Nanobody mutations against a DUF1018 domain-containing protein

The target is a DUF1018 domain-containing protein from unclassified Flavobacteriaceae, possibly just one domain of it. The binder is a nanobody, and both chains are numbered sequentially as shown.

Target sequence: MKVTKQQIKVIFAVLPAAYRSDKELCADLIQQFTKDWDKTSTTDLSFKQANELIERFGGKAQTYDHWGKFDFKQTSHRLVLSLVNQMQWQTYSQKYRGMIADMQRFSEWLKSDKSPVKKPLQKMNSKEVSKIIVALENMVASK

Starting nanobody: QVQLVESGGGLVQPGRSLRLSCAASGYTLRVFVLAWYRQAPGKQRELVASIYPNGSTEYADSVKGRFTISRDNGKNTVYLQMNSLKPEDTAVYYCNVGGRRYWGQGTQVTVSS

Structure prediction before any mutation:
Amino acid sequence: MKVTKQQIKVIFAVLPAAYRSDKELCADLIQQFTKDWDKTSTTDLSFKQANELIERFGGKAQTYDHWGKFDFKQTSHRLVLSLVNQMQWQTYSQKYRGMIADMQRFSEWLKSDKSPVKKPLQKMNSKEVSKIIVALENMVASK
Amino acid sequence: QVQLVESGGGLVQPGRSLRLSCAASGYTLRVFVLAWYRQAPGKQRELVASIYPNGSTEYADSVKGRFTISRDNGKNTVYLQMNSLKPEDTAVYYCNVGGRRYWGQGTQVTVSS
């Protein structure tokens, strides 16, 4: 799971001025948490790595309310997954050794002004899921 | 600018202890992530221990339980207490601030019969 916008805000709130005012020093700090010399931006952090950084600097670990969890038993949820893939909302999965649907991006979309229903997918009734499907279908068609 | 000066290295027998010190000037160490690295001949520099602004620490598995990183904010100094030294601990030890930017010159630790 990738870093959230809220975690990035908290990171810059907890970092001492010496790190915020010196791009190279900040980059060196970030790469210590990404464990990759080439990944030096806060946007390169995983969700877990960002919380570790926050806590190491005396901040409070952040939580994420994931709205994009789906139930494989529901045909309508499987269609939502297919539409997410058709949007090319994909991320690499080491577990599956390939591109999978970016469900964090879908969760962010559900929370945004573009979603016709602002609640977790698993909390939606069939009429509400149908509105999500129509909205996603329209987005796929207009690409 | 930041200057880091390591001291406390030397030749010791296996099983003995050493305490490394790193004095800093130019920055107050309290707000930084501080680390000790080491480099044995022919090997890459490796992380030994880190201490974070919240006071938490991390250690390489090879030194866990034997080495302790600490700092004295009043003296602007970071320490590495090395107990139960083994021949494989032989290396040049480097103090570090900021990952790639601020390194000391290193202090040699040799553990040999």

The site is mostly helical. One stretch of the target, from Pro16 to Trp37, mixes hydrophobic residues with the acidic Asp22, Glu24 and Asp28; another includes Glu55, Arg56 and Phe57. All structures and binding changes here are computed predictions, not measurements. Mutations always refer to the binder, and each variant is compared with the working design, the best so far.

1. Q: What does V33L/G99L, in CDR1 and CDR3, do to the starting nanobody? A: Computed binding goes up, and this becomes the working design. Binder Leu33 keeps the backbone hydrogen bond to target Tyr19, trading contact with Phe57 for Leu29 and Gln32. Where binder Gly99 only grazed the target, Leu99 packs against Trp37 and makes a backbone hydrogen bond to Asp28. The larger hydrophobic side chains probably fill the interface better, though their shares cannot be separated.

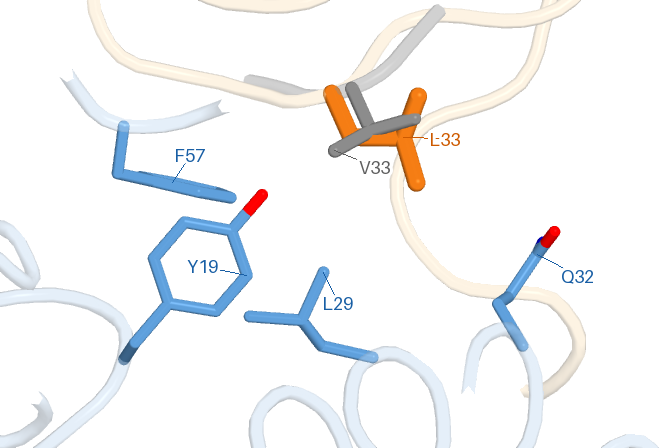
V33L near target Tyr19, Leu29, Gln32 and Phe57, with the old side chain gray, the new one orange and target residues blue. In every panel, a dashed line is a polar contact in that particular model; the description keeps to bonds found in a majority of the models.

2. Q: How does E58P/L99M/R100S/R101V, spanning CDR2 and CDR3, fare? A: Computed binding goes down sharply, with no reliable pose. The mutations remove the charged groups behind several salt bridges: binder Glu58 to target Arg56, Arg100 to target Asp28, and Arg101 to target Asp22 and Glu24. Losing them together may be too much.

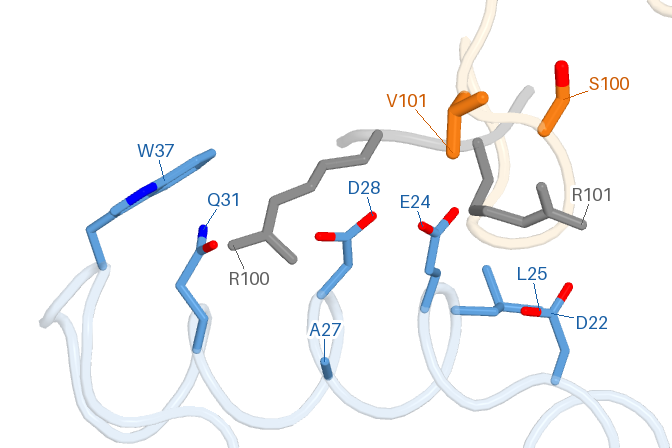
R100S/R101V overlaid on the earlier pose, near target Asp22, Glu24, Asp28 and Trp37.

3. Q: What follows from E58S/G98S/L99S/R100P, in the same loops? A: Computed binding goes far down. Binder Ser58 loses target Arg56, and Ser98, like the glycine before it, only brushes the surface. Binder Ser99 and Pro100 give up their Trp37 packing and backbone hydrogen bonds to Asp28 on the target, and the Asp28 salt bridge goes too. Proline lacks a backbone NH, which may contribute.

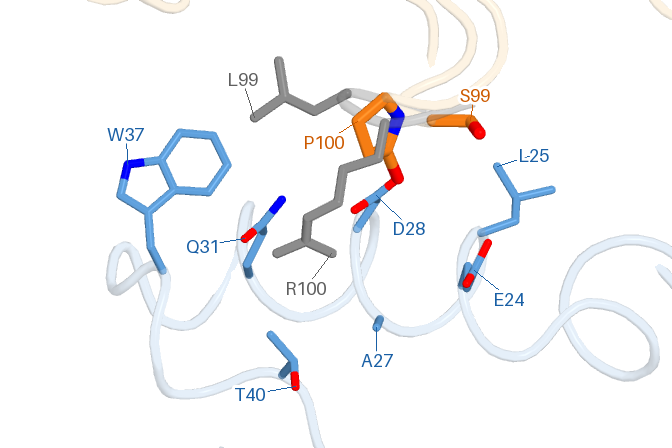
R100P/L99S near target Leu25, Asp28 and Trp37.

4. Q: What is the effect of Y52M/S56P in CDR2? A: There is a large drop in computed binding, and no dependable pose. Binder Tyr52 lay against target Phe33 and Arg56, while Ser56 hydrogen-bonded to that arginine. Methionine lacks the flat ring and proline the hydroxyl, so either could unsettle this patch.

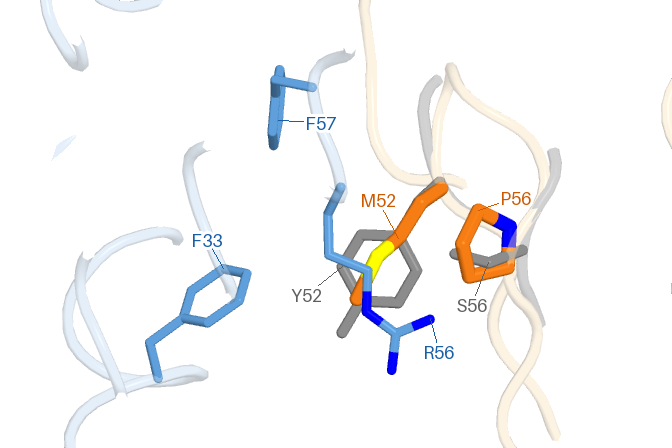
Y52M/S56P overlaid on the earlier pose, near target Phe33, Arg56 and Phe57.

5. Q: How does R30S/V31L/F32L/L34T, around CDR1, compare? A: Computed binding goes up, and all four mutations join the working design. Binder positions 30 and 34 make no lasting contact before or after, and Leu31 still rests on target Pro16. Binder Leu32 keeps target Tyr19 but releases Ala18 and Leu25, while the unchanged Tyr27 gains Leu25 packing and a hydrogen bond to target Asp22. The smaller residue at 32 may make room for that tyrosine.

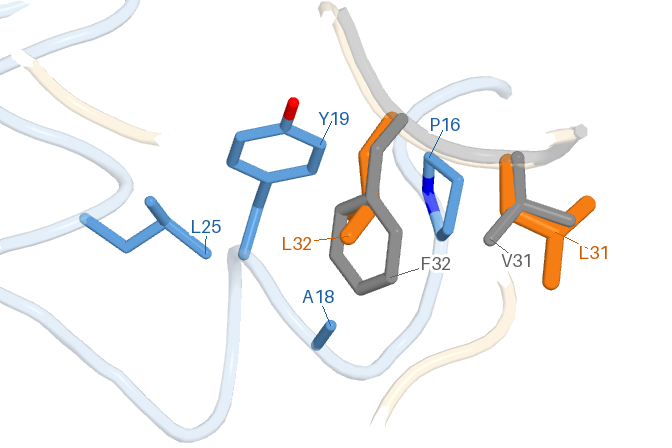
F32L/V31L near target Pro16, Ala18, Tyr19 and Leu25.

6. Q: What happens with Y27W/L31D/L33P/N54S, across CDR1 and CDR2? A: Computed binding goes down steeply, and the pose is uncertain. Binder Asp31 brings charge to a nonpolar contact with target Pro16, and Pro33 may disrupt the backbone bond to target Tyr19. Binder Tyr27 and Asn54 also lose the groups that could hydrogen-bond to the target's Asp22 and Glu55 backbone. No single cause stands out.

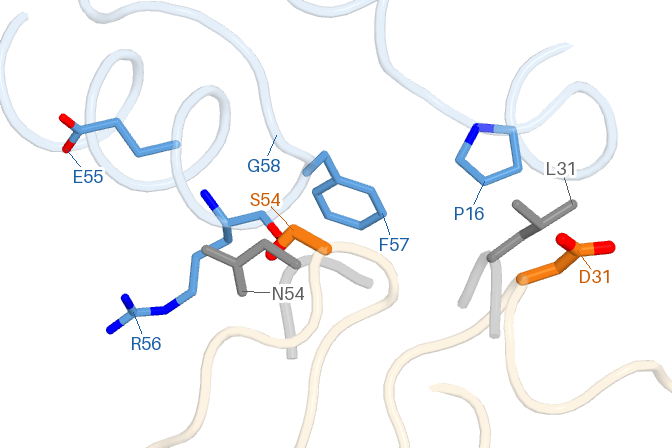
N54S/L31D near target Pro16, Glu55 and Arg56.

7. Q: What about L33E in CDR1 with Y102F in CDR3? A: L33E/Y102F sends computed binding far down, leaving no trustworthy pose. Binder Glu33 would put a charge where leucine met target Leu29 and Gln32, and Phe102 lacks the hydroxyl that bonded to target Asp22. Either could be costly.

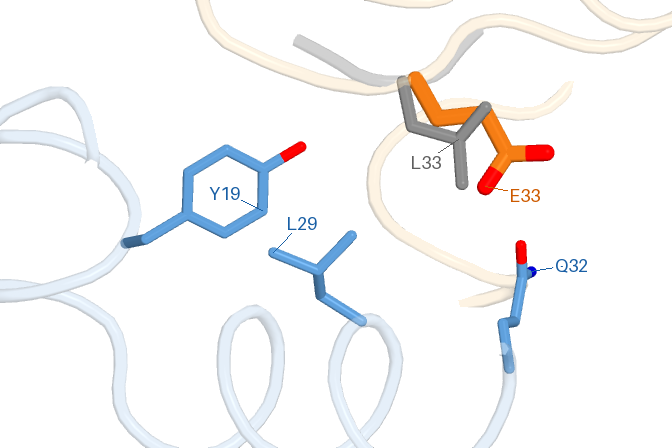
L33E overlaid on the earlier pose, near target Tyr19, Leu29 and Gln32.

8. Q: What does L99Y/R100Y do in CDR3? A: Computed binding stays about level, so the working design stands. Both binder tyrosines retain backbone hydrogen bonds to target Asp28, and Tyr100 packs against target Gln31. The Asp28 salt bridge and the Trp37 contacts disappear, suggesting that these are replaceable while the backbone stays anchored.

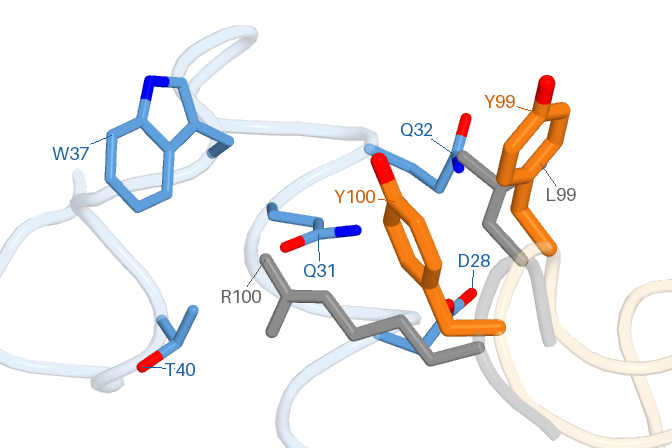
R100Y/L99Y near target Asp28, Gln31 and Trp37.

9. Q: How does Y27R/L33Y/Y52R/E58L, in CDR1 and CDR2, turn out? A: Computed binding goes down heavily, without a convincing pose. Binder Arg52 would sit by target Arg56 just as that residue loses its salt-bridge partner, Glu58, so repulsion is plausible. Binder Tyr33 may also crowd target Leu29, and the ring at binder position 27 is gone.

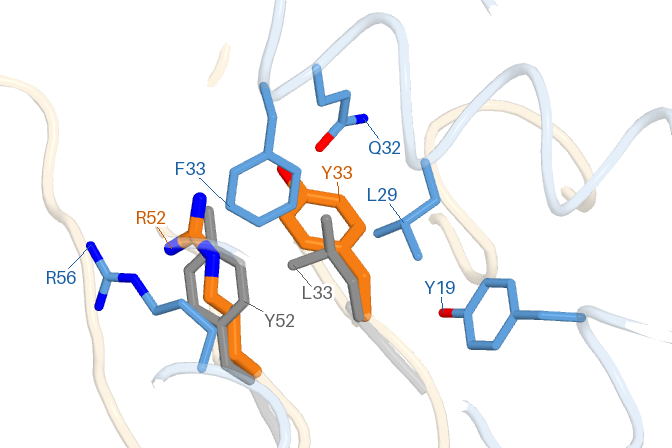
L33Y/Y52R overlaid on the earlier pose, near target Leu29, Gln32, Phe33 and Arg56.

10. Q: What comes of N54Y/V97Y, in CDR2 and CDR3? A: Computed binding goes down a long way, and no pose is clear. Binder Asn54 hydrogen-bonded to the backbone of target Glu55 and Arg56, whereas Val97 scarcely reached target Leu25. A bulky ring may fit poorly at either position.

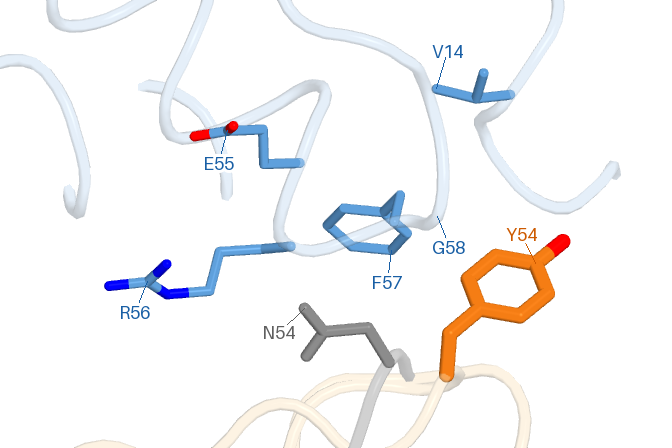
N54Y near target Glu55, Arg56 and Phe57.

11. Q: Where does Y27E/R101F, in CDR1 and CDR3, leave the design? A: Computed binding hardly moves, and the variant is not kept. Binder Glu27 loses target Asp22 and Leu25 and only skims Ala18. Binder Phe101 gives up the salt bridges to target Asp22 and Glu24 but packs against Glu24, Leu25 and Asp28. Binder Arg100 loses its salt bridge too, while Leu99 and Tyr102 gain contact with target Gln32 and Leu25, respectively. Added packing may offset the lost polar contacts.

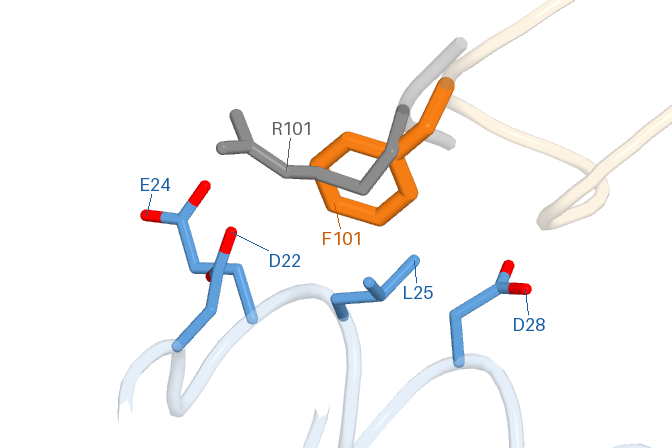
R101F near target Asp22, Glu24, Leu25 and Asp28.

12. Q: What does P53S/S56Y do in CDR2? A: The result is a steep fall in computed binding, with the pose unresolved. Binder Pro53 sat against target Phe57, and Ser56 bonded to target Arg56. Serine at 53 may loosen the loop and offer less nonpolar surface, while tyrosine may be too long at 56.

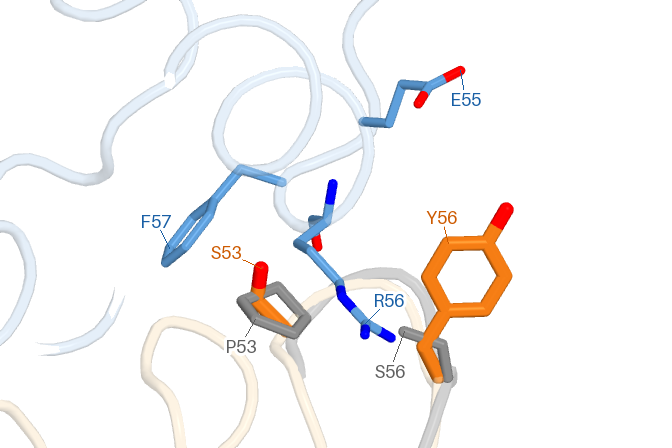
P53S/S56Y overlaid on the earlier pose, near target Glu55, Arg56 and Phe57.

13. Q: What if L32F/L99G restores two starting residues? A: Computed binding goes down. Binder Phe32 touches target Pro16 and Ala18 as well as Tyr19, but Tyr27 loses target Asp22 and Leu25, consistent with the two rings competing for space. Binder Gly99 also forfeits the Trp37 packing and Asp28 backbone bond on the target, so the drop cannot be assigned to one mutation.

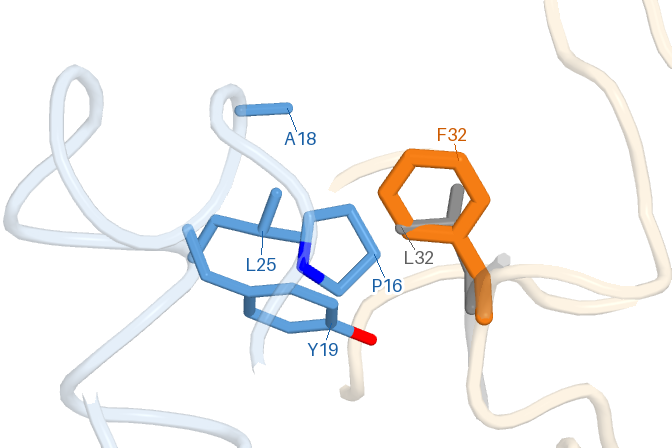
L32F near target Pro16, Ala18, Tyr19 and Leu25.

14. Q: How does N54D/L99T, in CDR2 and CDR3, perform? A: Down goes computed binding, by a wide margin and with no credible pose. Unlike asparagine, binder Asp54 cannot donate a side-chain hydrogen bond to the backbone of target Glu55. Binder Thr99 is shorter and more polar than the leucine that reached target Trp37. Both may matter.

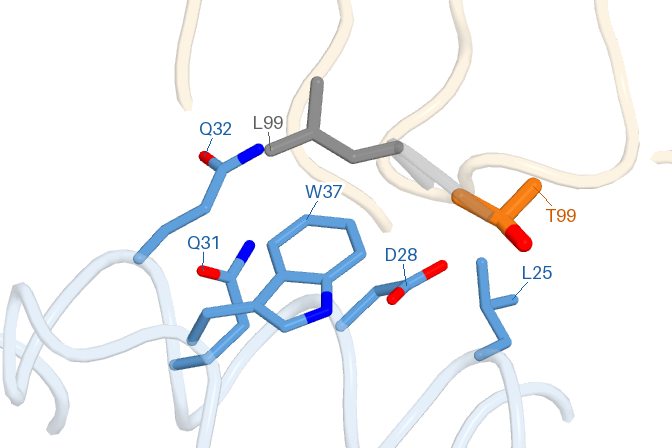
L99T overlaid on the earlier pose, near target Asp28, Gln32 and Trp37.

15. Q: What is the result of E58W/G98K, in the same two loops? A: Computed binding goes down greatly, and no pose is reliable. Binder Trp58 removes a like-charge pairing with target Glu52, but also the salt bridge to target Arg56. Binder Lys98 may not fit where glycine lay close to target Leu25 and Asp28.

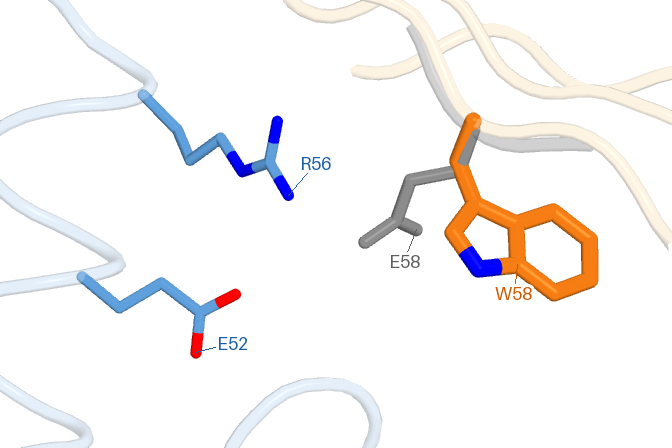
E58W overlaid on the earlier pose, near target Glu52 and Arg56.

16. Q: How does Y27W/N54P, in CDR1 and CDR2, compare? A: Computed binding goes down markedly. Binder Trp27 keeps target Leu25 but loses Ala18 and Asp22. Binder Pro54 touches target Phe57 in place of the hydrogen bonds to Glu55 and Arg56, and Ser56 loses its bond to that arginine too. New packing by binder Tyr52 and Leu99 apparently cannot replace this network.

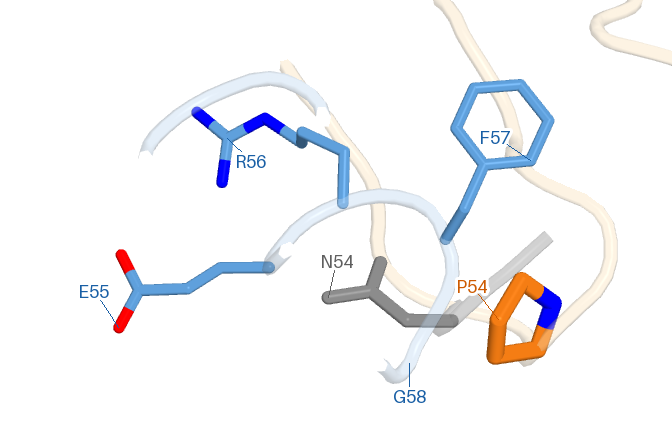
N54P near target Glu55, Arg56 and Phe57.

17. Q: What does L31I/L32I/S56D/R101Q, across all three CDRs, do? A: Computed binding goes far down. The binder's isoleucines still meet target Pro16 and Tyr19, and Asp56 swaps a hydrogen bond for a salt bridge with target Arg56. Binder Gln101 replaces the salt bridges to target Asp22 and Glu24 with a hydrogen bond to Glu24. These contacts do not readily explain so large a drop.

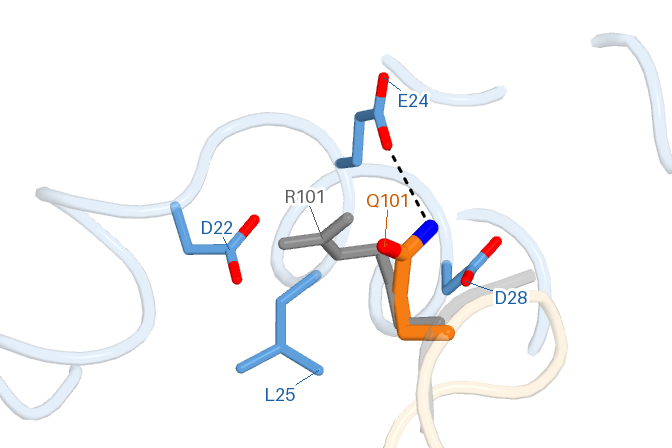
R101Q near target Asp22, Glu24, Leu25 and Asp28.

The best design overall is variant 5, carrying R30S/V31L/F32L/V33L/L34T/G99L. Its computed binding is far above that of the start, and its predicted interface is moderately confident.

Final sequence: QVQLVESGGGLVQPGRSLRLSCAASGYTLSLLLTAWYRQAPGKQRELVASIYPNGSTEYADSVKGRFTISRDNGKNTVYLQMNSLKPEDTAVYYCNVGLRRYWGQGTQVTVSS

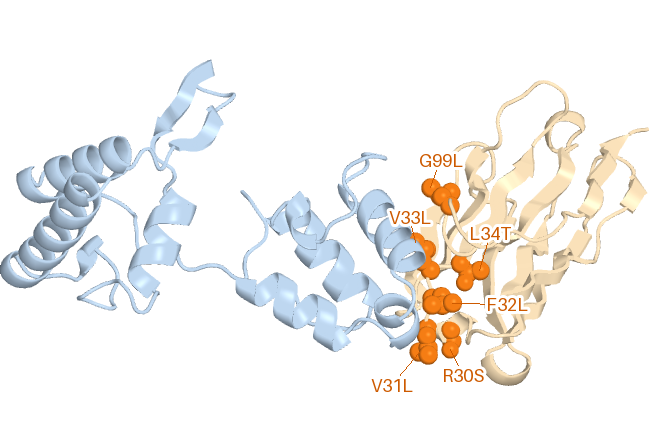
The whole final complex, with the target pale blue, the binder pale orange and side chains that differ from the start as orange spheres.

What the predictions favor on this target is hydrophobic packing flanked by hydrogen bonds, though every variant combines mutations, so each preference is an inference. In CDR1, they favor leucines at binder positions 31, 32 and 33, against target Pro16, Tyr19 and Leu29. Binder Tyr27 adds useful-looking contacts but appears replaceable.

In CDR2, the predictions favor keeping binder Tyr52 against target Phe33, Pro53 against Phe57, Asn54 bonded to the Glu55 and Arg56 backbone, and Ser56 and Glu58 beside Arg56. Every variant that alters this group has much lower computed binding.

In CDR3, they favor leucine or tyrosine at binder position 99, with backbone bonds from 99 and 100 to target Asp28. Binder Arg100 and Arg101 suit the acidic patch, though aromatic residues there can give similar computed binding, and Tyr102 supplies a hydroxyl to target Asp22. The changes to avoid, on these predictions, are new prolines at contact positions, acidic residues at binder positions 31 and 33, small residues at 99, and added bulk at 97 or 98.